# Editing a minibinder against a bacterial SprT-like protein

The binder covers a long, varied surface on its target, a bacterial SprT-like domain-containing protein. This surface includes a partly hydrophobic helix near the N terminus, a central strand beside a histidine-bearing helix, and C-terminal strands and loops that mix nonpolar and positively charged side chains. The 71-residue minibinder meets it with three helices, two short strands and their connecting loops.

Target sequence: MAQNRKTRNVLKALNYDLFKPESLIPPAPATLYTKIRAATQEPSRHAQTISISSHHDVLPDIADLHRRFDMFNWMFFGGKLPPVKIEYSNRMTSAGSYSRYDHLIKIGRKYHEIFPEEIDDTLKHEMIHIIHFRHDATFKELAARIGASIKAKAHPLLRKPPKYIYVCPECGKEYPRQKRLVMASCGKCSKGRVFDERYKLKLKKLL

Starting binder sequence: SLNLSPKEMALLPLARRIIREAERQERIANGESDDGEESEYRYEEDDEEELRGITPMSVAQARAYARRLLQ

Computed backbone of the complex, before any changes:
Amino acid sequence: MAQNRKTRNVLKALNYDLFKPESLIPPAPATLYTKIRAATQEPSRHAQTISISSHHDVLPDIADLHRRFDMFNWMFFGGKLPPVKIEYSNRMTSAGSYSRYDHLIKIGRKYHEIFPEEIDDTLKHEMIHIIHFRHDATFKELAARIGASIKAKAHPLLRKPPKYIYVCPECGKEYPRQKRLVMASCGKCSKGRVFDERYKLKLKKLL
Amino acid sequence: SLNLSPKEMALLPLARRIIREAERQERIANGESDDGEESEYRYEEDDEEELRGITPMSVAQARAYARRLLQ
Repeated sequence: MAQNRKTRNVLKALNYDLFKPESLIPPAPATLYTKIRAATQEPSRHAQTISISSHHDVLPDIADLHRRFDMFNWMFFGGKLPPVKIEYSNRMTSAGSYSRYDHLIKIGRKYHEIFPEEIDDTLKHEMIHIIHFRHDATFKELAARIGASIKAKAHPLLRKPPKYIYVCPECGKEYPRQKRLVMASCGKCSKGRVFDERYKLKLKKLL
Repeated sequence: SLNLSPKEMALLPLARRIIREAERQERIANGESDDGEESEYRYEEDDEEELRGITPMSVAQARAYARRLLQ
């Protein structure tokens, strides 16, 4: 009896998630999504034409980014997207991000100094996040319809070096990583199938 | 108040983190975005390379492990 009460309290504590801010993330209206999806069902030839503009050498200022947002909103989203803030970020190495909480599109300056021609693609990609946050099959369908990419381009200057070396205690194989591993086992010893505590990777070195 | 023992209270943050990390890894493996405040548009192959060669704990394993840890 006392053991069963403790078990229920532990399960309750494990299942309760106070730190998931779902009530702070406004859902996109269902009718807005439906109207936008219908409007994007025929691929637009203008998406590629606009991307050909001759501004590759100089990154657009914030006013220009807002003008492109309004144009893409008209062309691909029926003018239905709500206004958002747009800023460059000097610290990020990604192409961009969208914050649902802040209603903010960030454009990566480092990325676009390497790939200035990708500004329009990045902006279109982040505009989809206003109505669809996850990179799932629905996102991919919308991206294809408006000519936006799913993956950003790779460049060696955008890669972060590893911070950690983990090692398998059984076979000694080392795994350099950028982030700490929480609970992972050596794929070779685990045969790539199921986590096995015997082969749990252990932190060997901080770099 | 859940009337947890001092051991359970001390280990609960770790137990929750194990479950949340397994859930995050499952979303990444399914090609979905992280559940964070911000969605990032970046080179996807870096994420695949970080997962290459390791076997993360599944959500089911993580929940079972967390329960054992608190017993």

All structures and binding outcomes here are computed predictions, and none has been checked by experiment. Each design is made from, and compared with, the best sequence so far, called the parent sequence. Edited positions always belong to the binder.

## E to Y at position 38 and E to D at position 44

The predicted effect of these edits on binding is neutral. In a binder loop, E38 hydrogen bonds to target S97 and forms a salt bridge with target K106, while E44 in helix 2 pairs with target K151. Neither replacement keeps a steady contact. New salt bridges from binder D47 and E50 to target K179 and R177, respectively, may compensate. The starting sequence remains the parent.

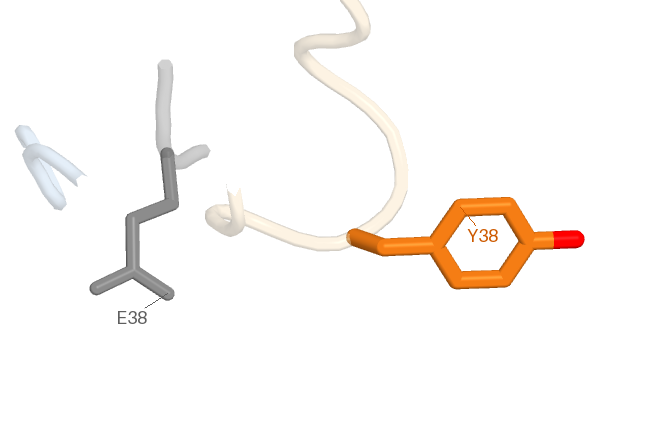
E to Y at position 38, with the old binder overlaid on the new pose: the old side chain is gray and the new one orange, while target residues, blue in close-ups, are too distant to appear here. The close-ups each come from a single predicted structure, whose polar contacts are dashed; a bond that most other predictions lack is treated as absent in the text.

## R to K at position 42 and R to S at position 52

This design's modelled grip is about as tight as before. Both positions lie in loops. Lysine at 42 still rests against target S94, though the close approach to the like charge of target K179 disappears. Position 52 hydrogen bonds to target R177 through its backbone, which serine supplies as well as arginine does. Neither edit is kept.

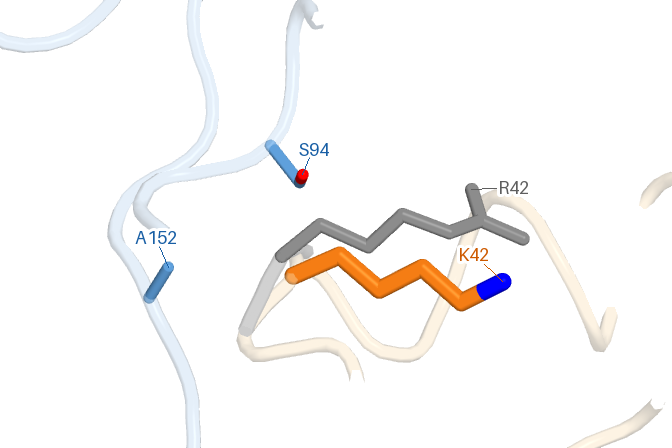
R to K at position 42, with target S94 and A152.

## Q to F at position 25 and E to A at position 44

Following these edits, the complex shows greatly improved predicted binding. In helix 1, Q25 has no steady partner, whereas phenylalanine lies against target L181, a natural hydrophobic pairing. Nearby, binder E21 gains contact with that leucine and hydrogen bonds to the backbone of target V182 and M183. In helix 2, alanine gives up the salt bridge to target K151 but still touches it.

Better seating of helix 1 is a plausible explanation, but the edits arrive together, so neither can take the credit alone. Both enter the new parent sequence.

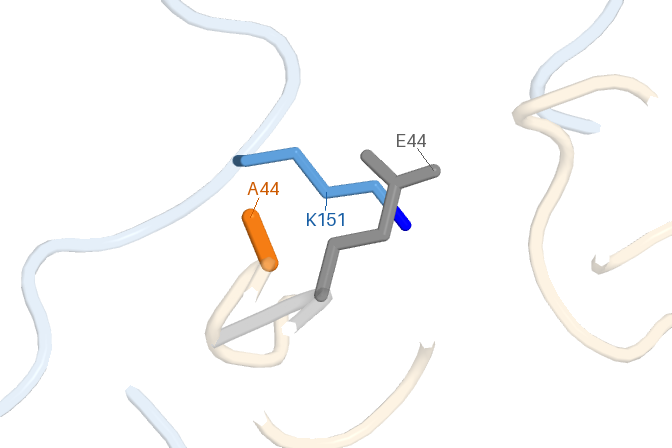
E to A at position 44, with target K151.

## S to D at position 33 and T to V at position 55

With these edits, computed affinity holds. Loop residue S33 only grazes target H135, while aspartate hydrogen bonds to it. In strand 2, valine preserves the backbone pairing with target S185. Lacking threonine's hydroxyl, it trades a hydrogen bond to target S190 for packing against target S190 and R193. The parent sequence stays.

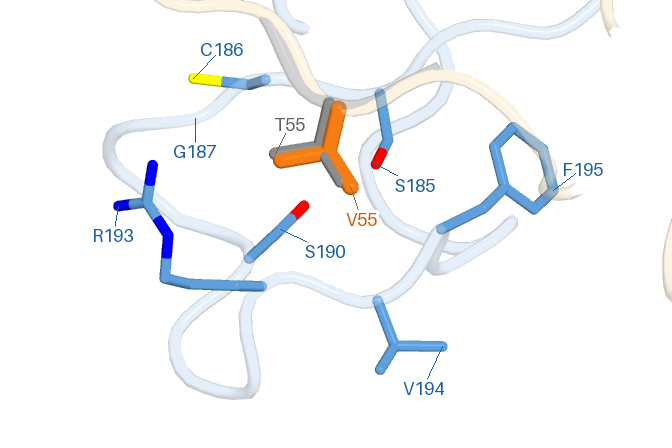
T to V at position 55, with target S185, S190, R193 and V194.

## R to L at position 16 and E to D at position 32

This design is expected to bind on par with the parent sequence. In helix 1, R16 only brushes target A13, whereas leucine finds a nonpolar partner in target L14. The shorter acid at loop position 32 leaves target H135 and D136 for a salt bridge with target R134. Sensible new contacts need not bring a net gain, and neither edit is carried forward.

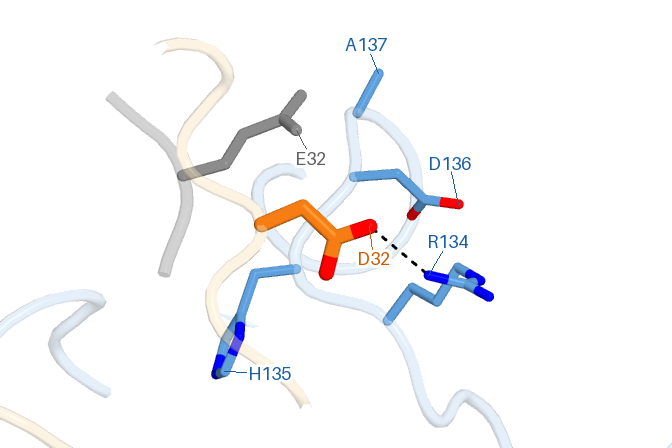
E to D at position 32, with target R134, H135 and D136.

## S to D at position 39 and T to V at position 55

The computed effect of this pair is neutral for binding. In strand 1, S39 hydrogen bonds to target H129 and the backbone of target F133. Aspartate loses both bonds but still touches those residues and keeps the backbone pairing with target Y98. Valine at 55 again exchanges a hydrogen bond for packing. Intact backbone pairing may explain the tolerance of both strands. The parent sequence is unchanged.

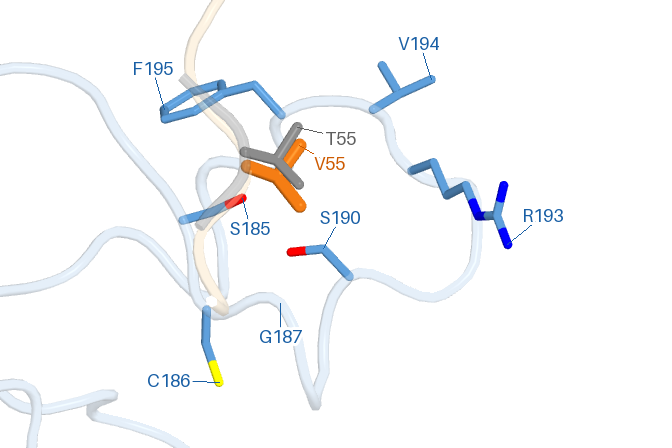
T to V at position 55, beside target S185, S190, R193 and V194.

## E to K at position 32 and E to Q at position 50

The predicted grip of this design is neither tighter nor looser. Reversing the charge at 32 removes its contacts with target H135 and D136. In helix 2, neutral glutamine loses the salt bridge to target R177 but keeps the backbone hydrogen bond to it. Neither acid appears essential, and the edits are set aside.

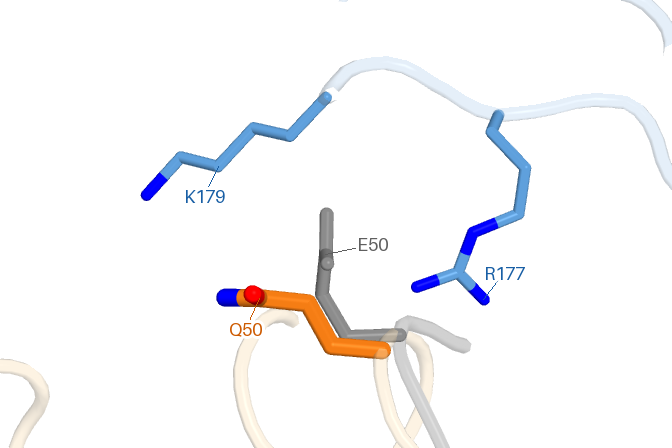
E to Q at position 50, with target R177 and K179.

## Y to S at position 43

Following this edit, the modelled complex shows improved binding. Tyrosine, in the loop after strand 1, lies across target A152, K153 and A154, and serine retains only the last of these. Elsewhere, binder E40 gains a hydrogen bond to target S94 and binder L4 meets target V10, while binder A44 leaves target K151.

A smaller side chain may let the neighboring strand settle more comfortably, even though it touches less of the target itself. S43 joins the parent sequence.

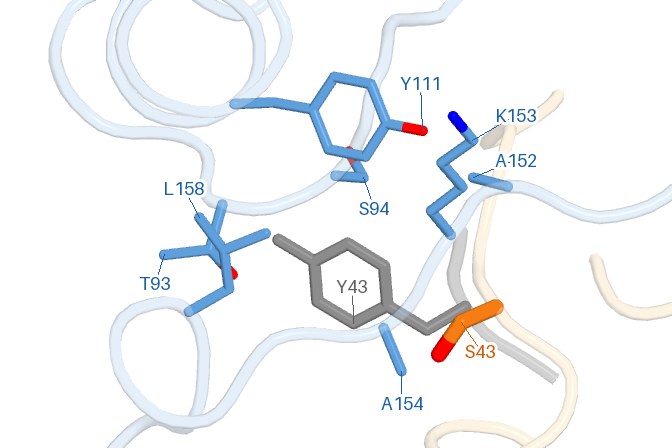
Y to S at position 43, with target S94, A152, K153 and A154 among the surrounding residues.

## S to G at position 43

As a result of this edit, predicted affinity decreases. Glycine loses serine's contact with target A154 and only skims target A152. Smaller is therefore not always better here: removing the side chain probably sacrifices useful packing and makes the loop more flexible. The parent sequence keeps serine.

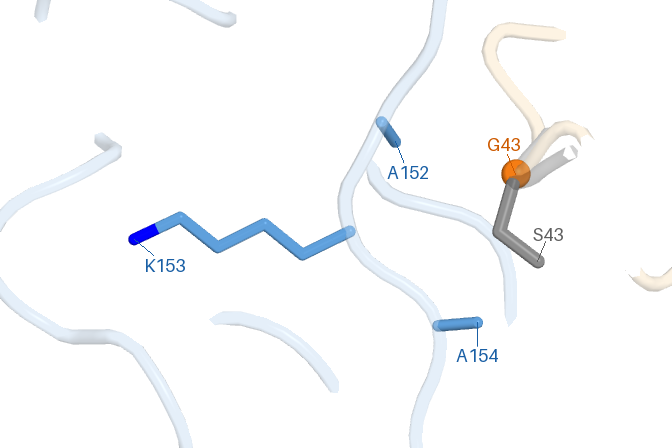
S to G at position 43, with target A152, K153 and A154.

## R to Q at position 16 and I to T at position 54

This design is expected to bind more weakly than the parent sequence. In strand 2, I54 sits among target Y175, A184 and L201. Smaller, more polar threonine loses the alanine contact, and binder E50 loses its bonds to target R177. At 16, glutamine keeps arginine's hydrogen bond to the backbone of target A13, but replaces packing against target Y16 with a bond to its backbone.

Poorer filling of a hydrophobic patch is a reasonable inference, although glutamine may contribute. Both edits are dropped.

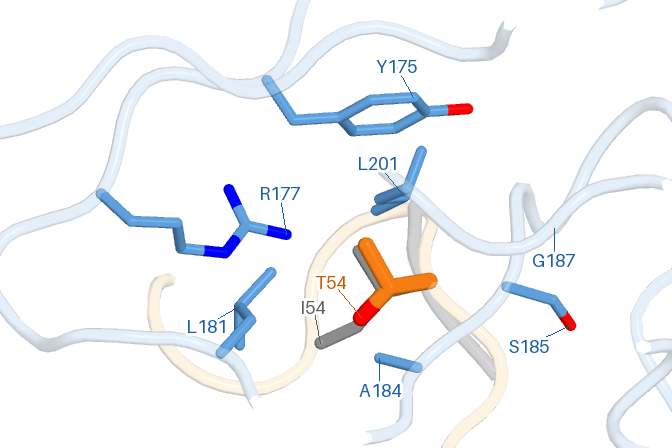
I to T at position 54, with target Y175, R177, A184 and L201.

## N to T at position 3

The predicted effect on binding is neutral. Asparagine and threonine, both small and polar, make only glancing contact with target N9 from the binder's N-terminal loop. Little seems to depend on this side chain, and the parent sequence retains N3.

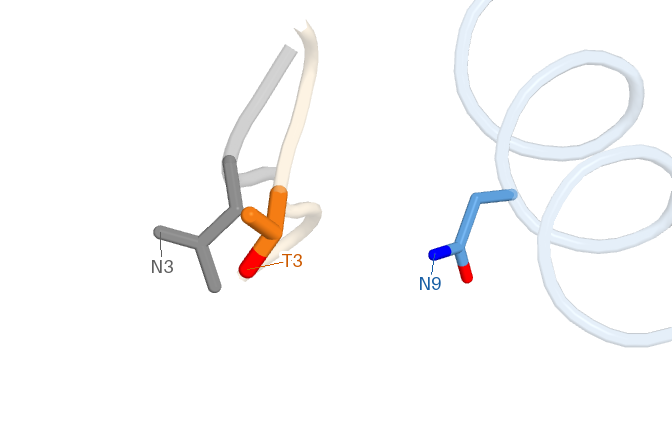
N to T at position 3, with target N9.

## E to D at position 37 and T to V at position 55

This design's computed grip is much the same as before. Loop residue E37 reaches target Y101, while the shorter aspartate only brushes target S99, R100 and F133. Valine at 55 keeps its strand pairing and adds packing against target S190 and R193. It has now been tolerated alongside three different edits without an evident benefit. The parent sequence stands.

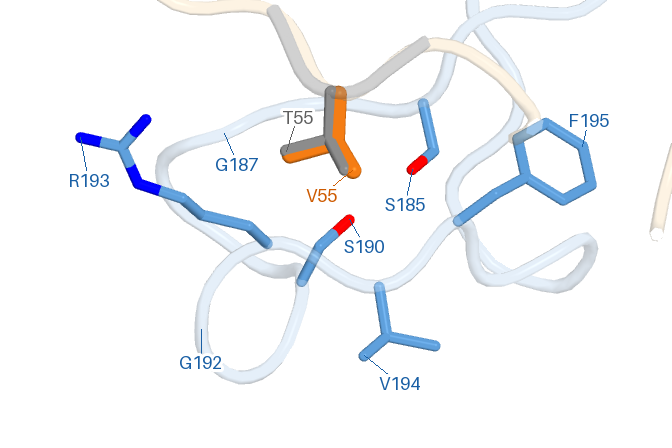
T to V at position 55, near target S185, S190, R193 and V194.

## R to Q at position 16 and S to Y at position 43

Following these edits, the complex shows impaired predicted binding. Glutamine again bonds to the backbone of target A13 and Y16. Where serine touches just target A154, tyrosine also reaches target Y111, A152, K153 and L158 and hydrogen bonds to the backbone of target T93. However, binder E40 loses its hydrogen bond to target S94.

The result agrees with the earlier preference for serine, but both designs containing Q16 fare worse, so tyrosine cannot take all the blame. Neither edit is kept.

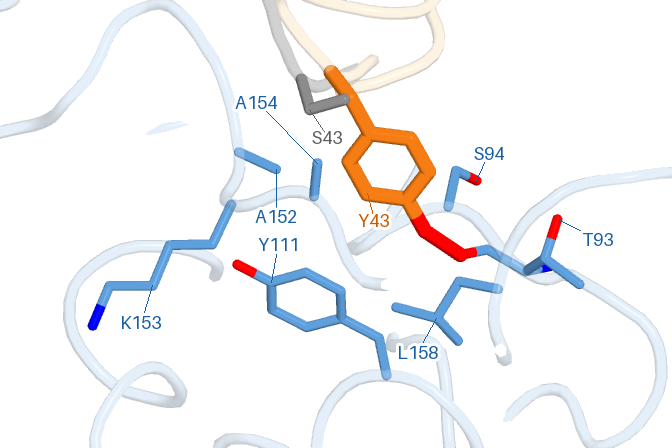
S to Y at position 43, with target T93, S94, Y111, A152, K153, A154 and L158.

## E to D at position 37 and E to M at position 45

With these edits, modelled affinity holds. Position 37 shifts its contact from target Y101 to target P21. In helix 2, methionine maintains packing against target A154 but cannot replace glutamate's salt bridge to target R159. Binder E50 also loses its bridge to target R177, while a new one from binder D35 to target K179 may offset the losses. The parent sequence is retained.

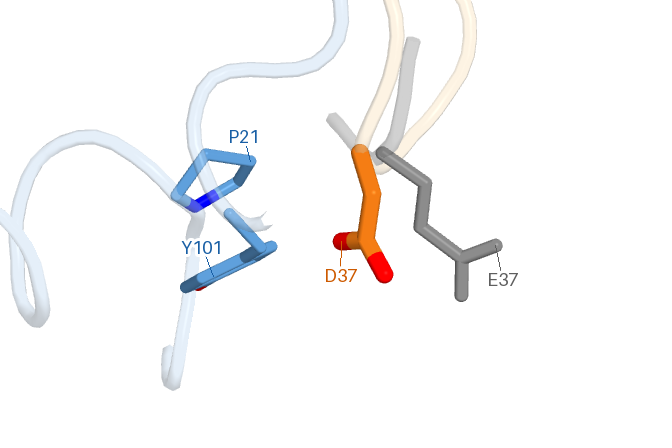
E to D at position 37, with target P21 and Y101.

## G to W at position 53

Weaker binding than the parent sequence is predicted for this design. Just before strand 2, glycine makes backbone hydrogen bonds to target Y175 and G187. Tryptophan keeps the second bond but only leans against the tyrosine, and binder I54 loses its own contact with that ring. The bulky side chain probably disturbs a close backbone fit. Glycine stays.

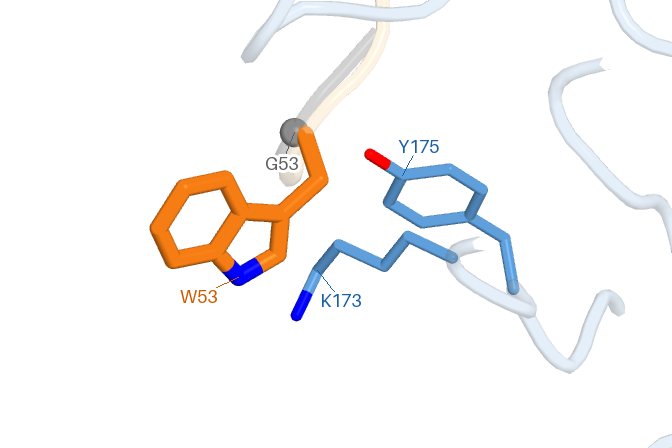
G to W at position 53, with target K173 and Y175.

## F to L at position 25 and E to N at position 38

The modelled effect of this pair is neutral for binding. Leucine scarcely reaches target L181, against which phenylalanine packs. Asparagine at 38 still touches target S99 but loses the hydrogen bond to target S97 and the salt bridge to target K106. Binder E50 gains a bridge to target K179. This tolerance cautions against attributing the earlier large gain to the aromatic ring alone. Neither edit is adopted.

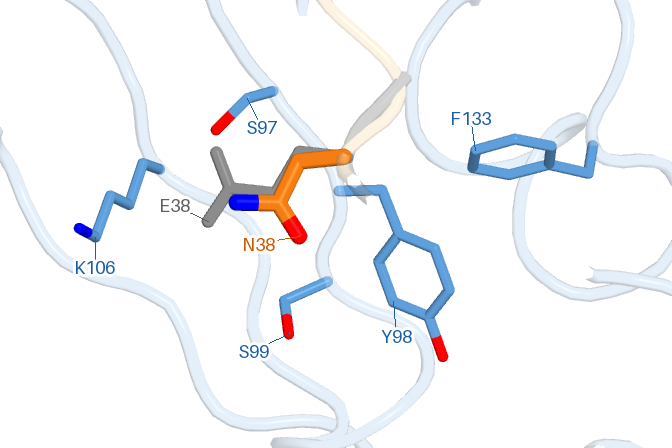
E to N at position 38, with target S97, S99 and K106.

## R to A at position 27

After this edit, predicted affinity holds. In helix 1, R27 lies against target R134, bringing two positive charges together. Alanine removes both the possible repulsion and the packing, which may cancel out, and binder D34 now contacts that target arginine. The parent sequence remains as it is.

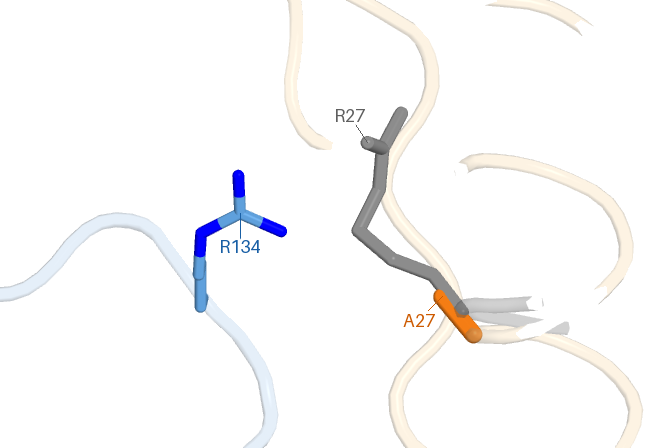
R to A at position 27, with target R134.

## The resulting sequence and the target's preferences

The best design overall carries Q to F at position 25, Y to S at position 43 and E to A at position 44. It is predicted to bind far better than the start, and its interface is modelled with confidence.

Final binder sequence: SLNLSPKEMALLPLARRIIREAERFERIANGESDDGEESEYRSAEDDEEELRGITPMSVAQARAYARRLLQ

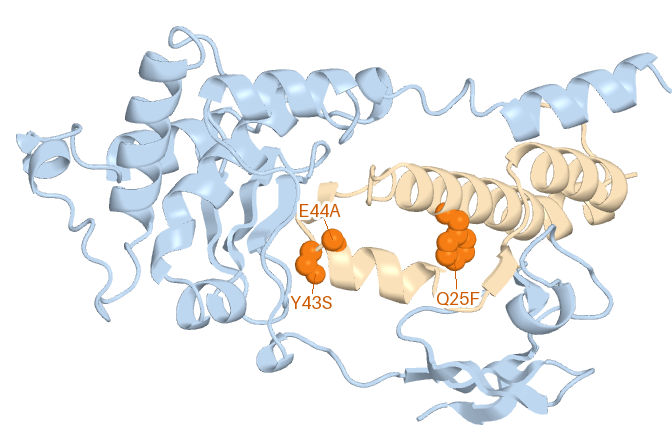
The whole final complex, with the target pale blue, the binder pale orange and the side chains that differ from the start as orange spheres.

The predictions favor a binder that pairs its backbone with the target in two places. Binder S39 and Y41 pair with target Y98, A95 and G96, while binder G53, T55 and M57 pair with target G187, S185 and M183. Binder Y41 also nestles among target T122, H125 and I150, and binder I19, A66 and L70 cover target L14. These aromatic and nonpolar side chains are never varied, so their importance is inferred from structure alone.

Among the edited positions, the predictions favor a small side chain at 43, with serine ahead of tyrosine and glycine, and a hydrophobic residue at 25 together with alanine at 44. They also favor keeping glycine at 53 and probably a substantial nonpolar side chain at 54. The charged side chains at 27, 32, 37, 38, 45 and 50 appear replaceable. The choices to avoid are tryptophan at 53, glycine or tyrosine at 43 and, less certainly, threonine at 54 and glutamine at 16.